Changing a minibinder against an Echinicola DUF4440 protein

The target is a DUF4440 domain-containing protein from Echinicola.

Target sequence: MKKWLILALILSCCTFNSFAQSPNSVKLVNAVQEFTQLMIHPDEAQLKKITHKKLSYGHSSGHQEDQASFIASLMTGKSDFVSINLNEQTYNVVDDIGIVRHILVAETNDNGTPGKVRIGVLMIWRDVGESWKLLARQAYKVPQ

Starting binder sequence: QQEDEYLTEEEVARIQLPHLQRQEQQLEAQLRQARENGEDTDDIERFLRFVRNQRRNSENFLRQEQQQRQQQQ

Here is the predicted structure of the unmutated complex.
């Protein structure tokens, strides 16, 4: 069942851009896409790979999770994203740090309870040589 | 030398759009096959919805940018 998502992600990573963007920035855009898909359909091993062991994951409520707690929340369905739409995406690469911002709009089903969210998101990614790893993510409330 | 890079919303959309188009086609094929085989399609449908939404956002943004440049001329 979950192998469909892995195959789609693998097959999508080999395209060339028509613009002269740096390969490292393109890898970051793809990493954010992959991470977002893992929020919708979590896989523990892939989540451990794409996040840093020192992950700091902040919710718009002010609640904070480390890597283990964040992954457990997704794997158990305590956090369950049914759909996600990312708007107003920007990326800023400074040395080995990626600063990513977007507006996340989602349908959720946390612990089986349907919900909707619209939040701002800041992500800090670190380039670890072979890949990008998510080091920090902070959600925040946005005006309507 | 390491170069800093800022990607505007337009540049992100241009990077993502061909990837999203290919992913969408692949997921649509997988969905058809899963339906023919009587398999559970919920995960495929969730991902397809995400990919379609992102593709539409990218296309709409690029269309709006083109229209704004034409109105300024």

All structures and outcomes described here are computed predictions, plausible but untested by experiment.

The first substitution is N57Q, in the binder's second helix, where the asparagine hydrogen-bonds to target N85. The variant is predicted to bind about as well as the starting design, which remains the incumbent, or best design so far. The longer glutamine bonds to target N87 as well as N85, but contacts lost elsewhere, with target Q33 and E88, may offset that gain.

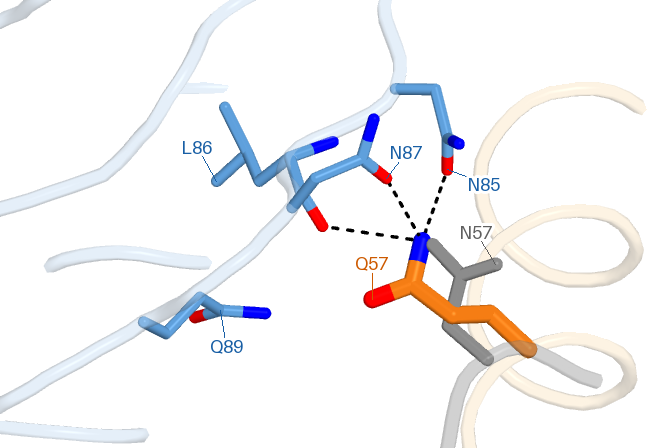
N57Q, with the old side chain in gray, the new one in orange, and target N85, L86, N87 and Q89 in blue. Here and below, any dashes link polar atoms that lie close in one sampled model; some don't hold up in repeat predictions, and the text doesn't count them.

In the same helix, D43H replaces an aspartate that rests against and hydrogen-bonds to target loop residue H41. Following this substitution, the complex shows improved predicted binding, and the variant becomes the incumbent. Histidine keeps the packing without the bond, so a ring may suit this spot better than a negative charge does.

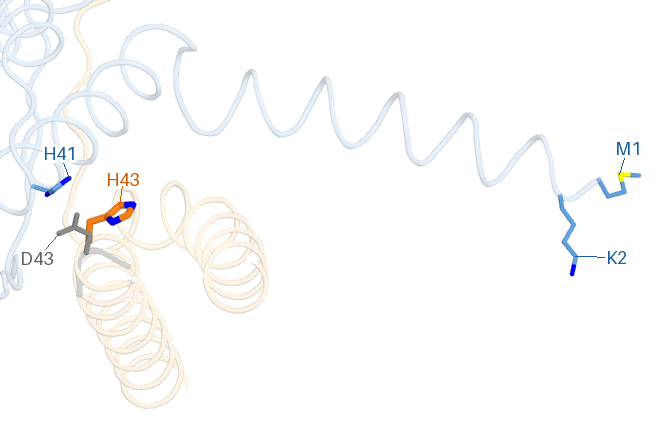
D43H beside target H41.

E9D shortens a glutamate in the binder's first helix that lies against target E88 and bonds to its backbone. Incorporating it is expected to reduce affinity sharply. Aspartate only grazes target Q89 and T90, and binder E5 loses its contact with target Q21. The charge is unchanged, which points to insufficient reach.

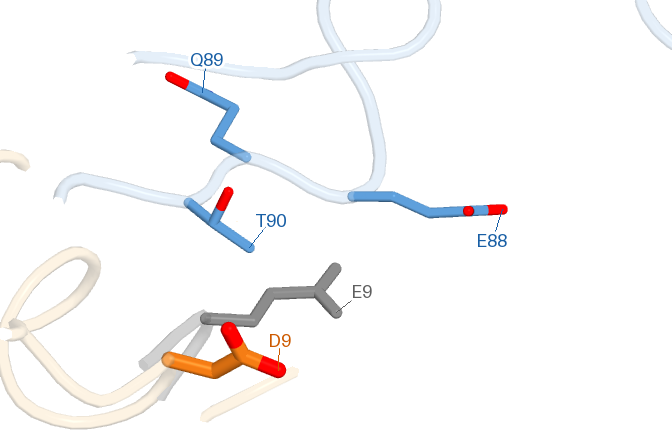
E9D with target E88, Q89 and T90.

On the binder's short strand, Y6N removes a tyrosine lying across target strand residues T90 and N92. With it in place, the target is predicted to be engaged worse than by the incumbent. Asparagine retains only the N92 contact, probably because it cannot cover as much surface as a ring.

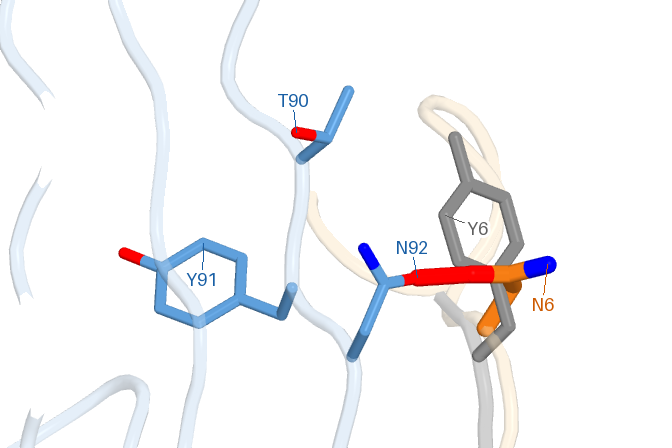
Y6N opposite target T90, Y91 and N92.

Y6Q changes the same tyrosine, together with Q23Y, which replaces a first-helix glutamine bonded to target Q33. This variant is a weaker binder in the prediction. Binder Q6 also misses target T90, while Y23 gives up the bond and merely brushes target Q37. Either loss could contribute.

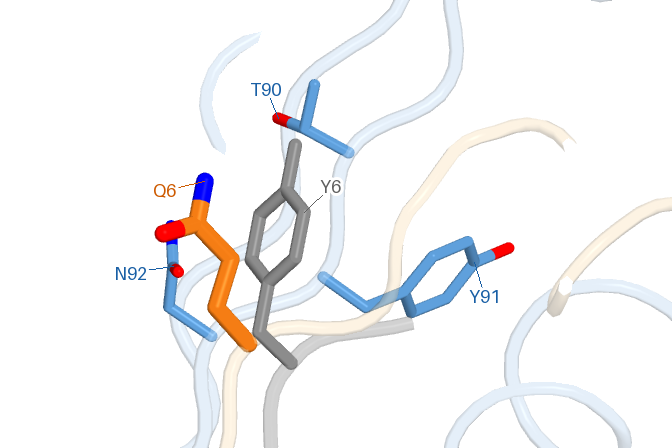
Y6Q with target T90, Y91 and N92.

F47H alters a second-helix phenylalanine that packs against target Q37 and H41. After the change, modelled binding is about the same, so F47 stays. The smaller, more polar histidine keeps only the Q37 contact, though new packing between binder R49 and target S83 may compensate.

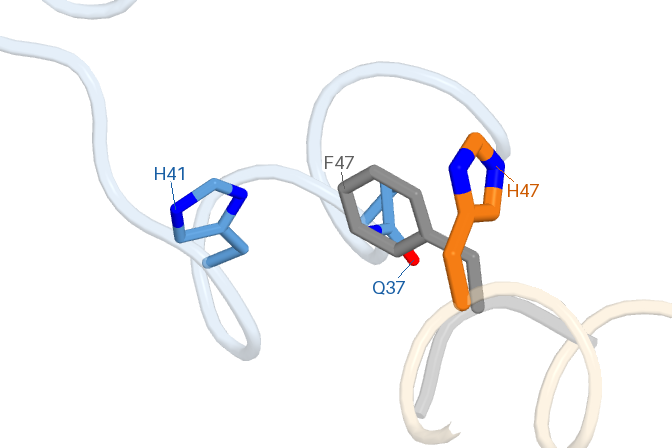
F47H near target Q37 and H41.

E9Q removes the charge from the binder glutamate that meets target E88. It is predicted to leave affinity essentially unaltered and is not carried forward. Glutamine still rests against E88 without the backbone bond, suggesting that length matters more here than either that bond or the charge.

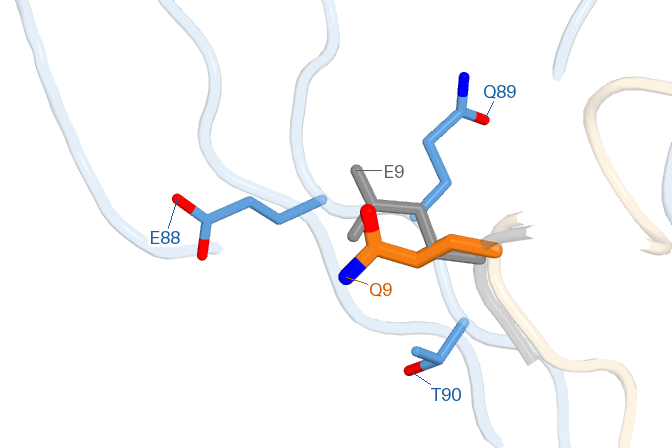
E9Q alongside target E88, Q89 and T90.

R46K replaces a second-helix arginine that contacts target I40 and V82 and forms a salt bridge with target D80. With lysine in place, computed engagement of the target improves, and the new incumbent carries D43H and R46K. Lysine keeps only the I40 contact. Binder R49 gains packing against target S83, while F50 loses target I84. These contacts do not readily explain the improvement.

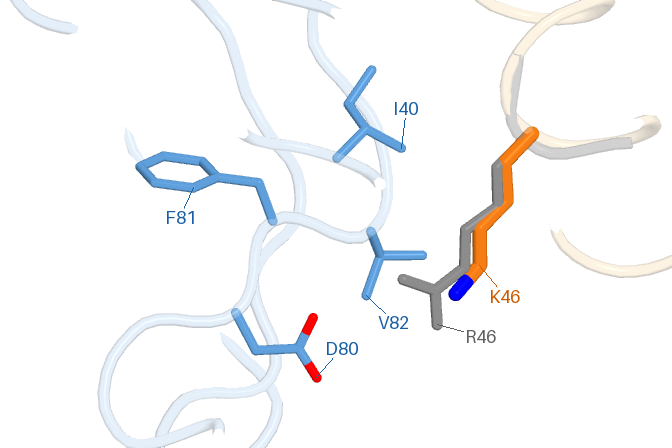
R46K with target I40, D80, F81 and V82.

E9D is now tried on this incumbent, where the glutamate still leans on target E88. The variant is predicted to be a far weaker binder. Aspartate makes only glancing contact with target E88, Q89 and T90, again suggesting that it is too short.

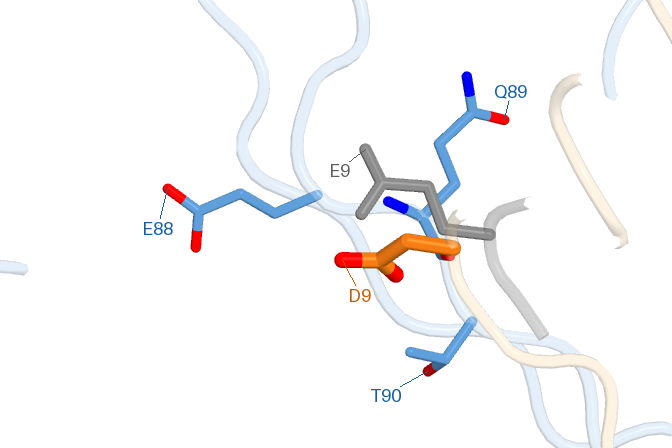
E9D facing target E88, Q89 and T90.

The next variant combines D4N and H43S. Binder loop residue D4 contacts target V94 and bonds to the backbone of target D95, despite their like charges, while binder H43 sits against target H41. Following both substitutions, predicted binding is impaired. Serine still contacts H41, but asparagine scarcely reaches target V93 to D95. Losing the loop's grip may outweigh any relief from repulsion, although the missing histidine ring could also matter.

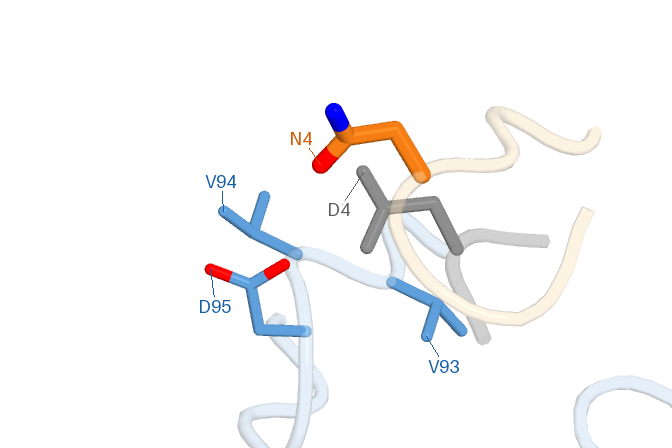
D4N beside target V93, V94 and D95.

H19L changes a first-helix histidine that only skims target V26 and N30. Incorporating it is expected to make little difference to affinity, and the incumbent stands. Leucine is just as peripheral, so its hydrophobic surface probably finds little to bury against.

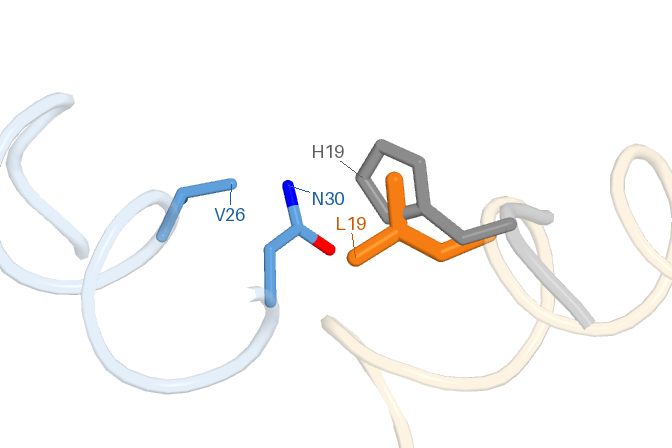
H19L near target V26 and N30.

F47I and N53Y come together in the second helix, where F47 contacts target Q37 and H41 and N53 hardly reaches target N85. With both in place, the target is predicted to be engaged better, and both join the incumbent. Isoleucine adds target I40 to the old contacts, while tyrosine lies over target N85 and N87 and bonds to the latter. Binder Q23 gains a bond to target Q37 and F50 meets target L86, though binder N57 loses its bonds to target N85 and N87. Broader packing is a likely reason, but neither substitution can be credited alone.

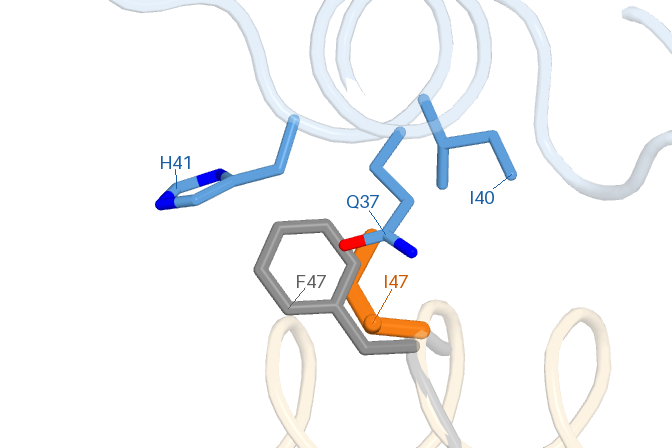
F47I with target Q37, I40 and H41.

E5N is paired with E9K. Binder strand residue E5 contacts target Q21, bonds to target S22 and S25, and pairs backbones with target V93, while E9 meets target E88. The variant is modelled as an about equally effective binder and is not kept. Asparagine holds on only to V93, and lysine forms a salt bridge with E88. A gain at one site may balance a loss at the other.

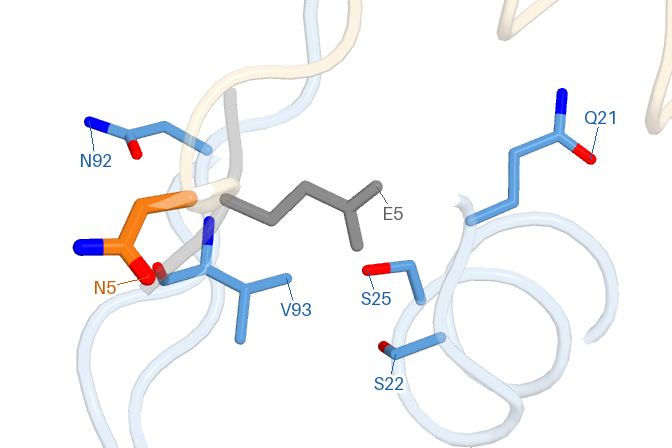
E5N among target Q21, S22, S25, N92 and V93.

I47Y puts a tyrosine where the binder's isoleucine nestles against target Q37, I40 and H41. The complex then shows greatly impaired predicted binding. Tyrosine keeps Q37 and bonds to target Q33 but leaves I40 and H41, and binder Q23 and F50 both lose target Q37. The long, hydroxyl-tipped ring seems to disturb its neighbors' fit.

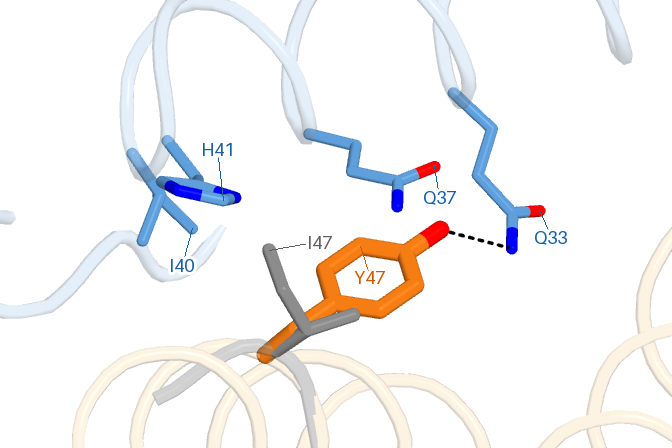
I47Y with target Q33, Q37, I40 and H41.

I47V trims the same isoleucine, and V51A trims a nearby valine that lightly touches target Q37. Together they are expected to reduce affinity. Binder V47 reaches only Q37 and A51 has no lasting target contact, so the pair probably leaves this patch underfilled.

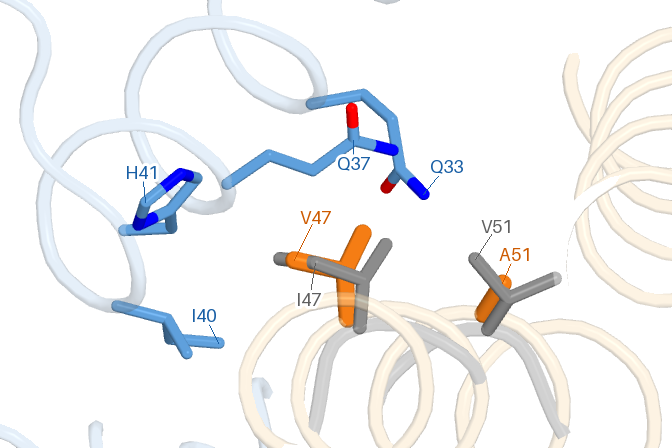
I47V and V51A opposite target Q33, Q37, I40 and H41.

F50L replaces a second-helix ring that spans target helix residues T36, Q37 and I40 and target strand residue L86. With leucine there, predicted engagement is worse than the incumbent's. Leucine keeps the helix contacts but misses L86. Binder Q54 also loses its packing against L86, and Y53 against target N87. The ring may help seat the binder along that strand.

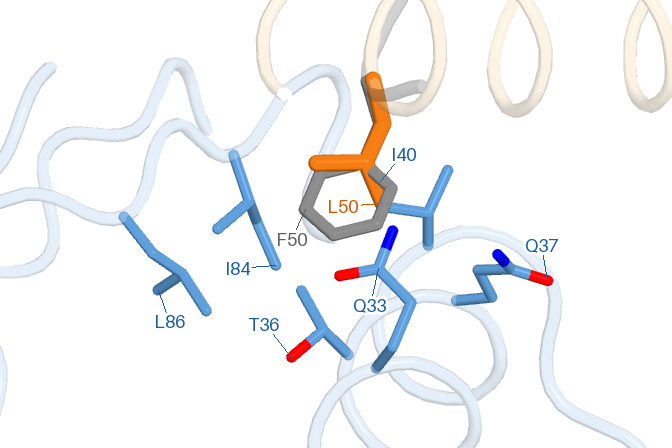
F50L amid target T36, Q37, I40 and L86.

E5D shortens the binder glutamate that reaches target Q21, S22 and S25, while E11V replaces a first-helix glutamate resting on target F19. This variant is predicted to be a weaker binder. Aspartate keeps only the backbone pairing with target V93, and valine contacts Q21 instead of F19. The lost serine bonds are a plausible cause, though the two substitutions cannot be separated.

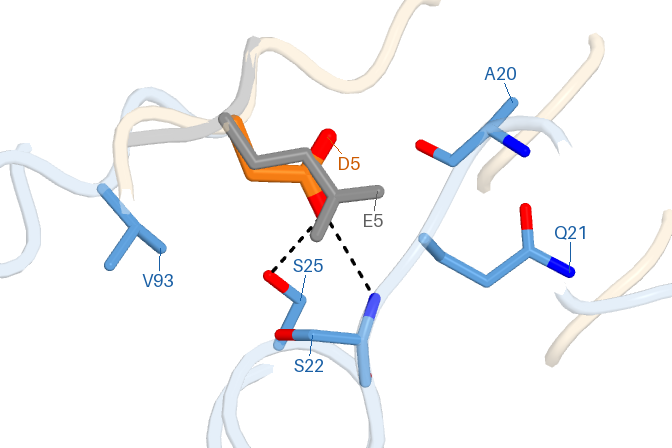
E5D near target Q21, S22, S25 and V93.

The best design overall carries D43H, R46K, F47I and N53Y. It is predicted to bind far better than the starting design, with a confidently modelled interface.

Final binder sequence: QQEDEYLTEEEVARIQLPHLQRQEQQLEAQLRQARENGEDTDHIEKILRFVRYQRRNSENFLRQEQQQRQQQQ

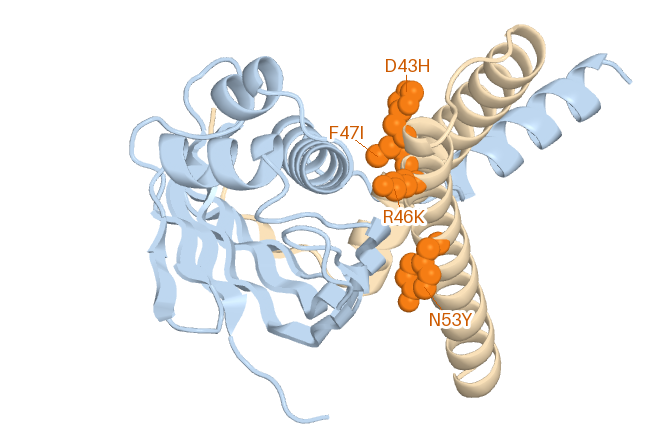
The final complex, with the target in pale blue, the binder in pale orange, and side chains that differ from the start as orange spheres.

The predictions favor a binder whose short strand pairs with the backbone of target Y91 and V93, with side chains large enough to reach the surrounding surface. That means a tyrosine at binder position 6 to cover target T90 and N92, and a long side chain at 9, not necessarily acidic, to meet target E88. Binder D4 and E5 also appear worth keeping, though they are changed only in pairs with other positions.

On the second helix, the predictions favor phenylalanine at 50 to bridge the target's helix and strand, histidine over aspartate at 43, and lysine over arginine at 46. They also favor the combination of isoleucine at 47, against target Q37, I40 and H41, with tyrosine at 53, over target N85 and N87. They weigh most heavily against aspartate at 9 and tyrosine at 47, and also against trading the rings at 6 and 50 for smaller side chains.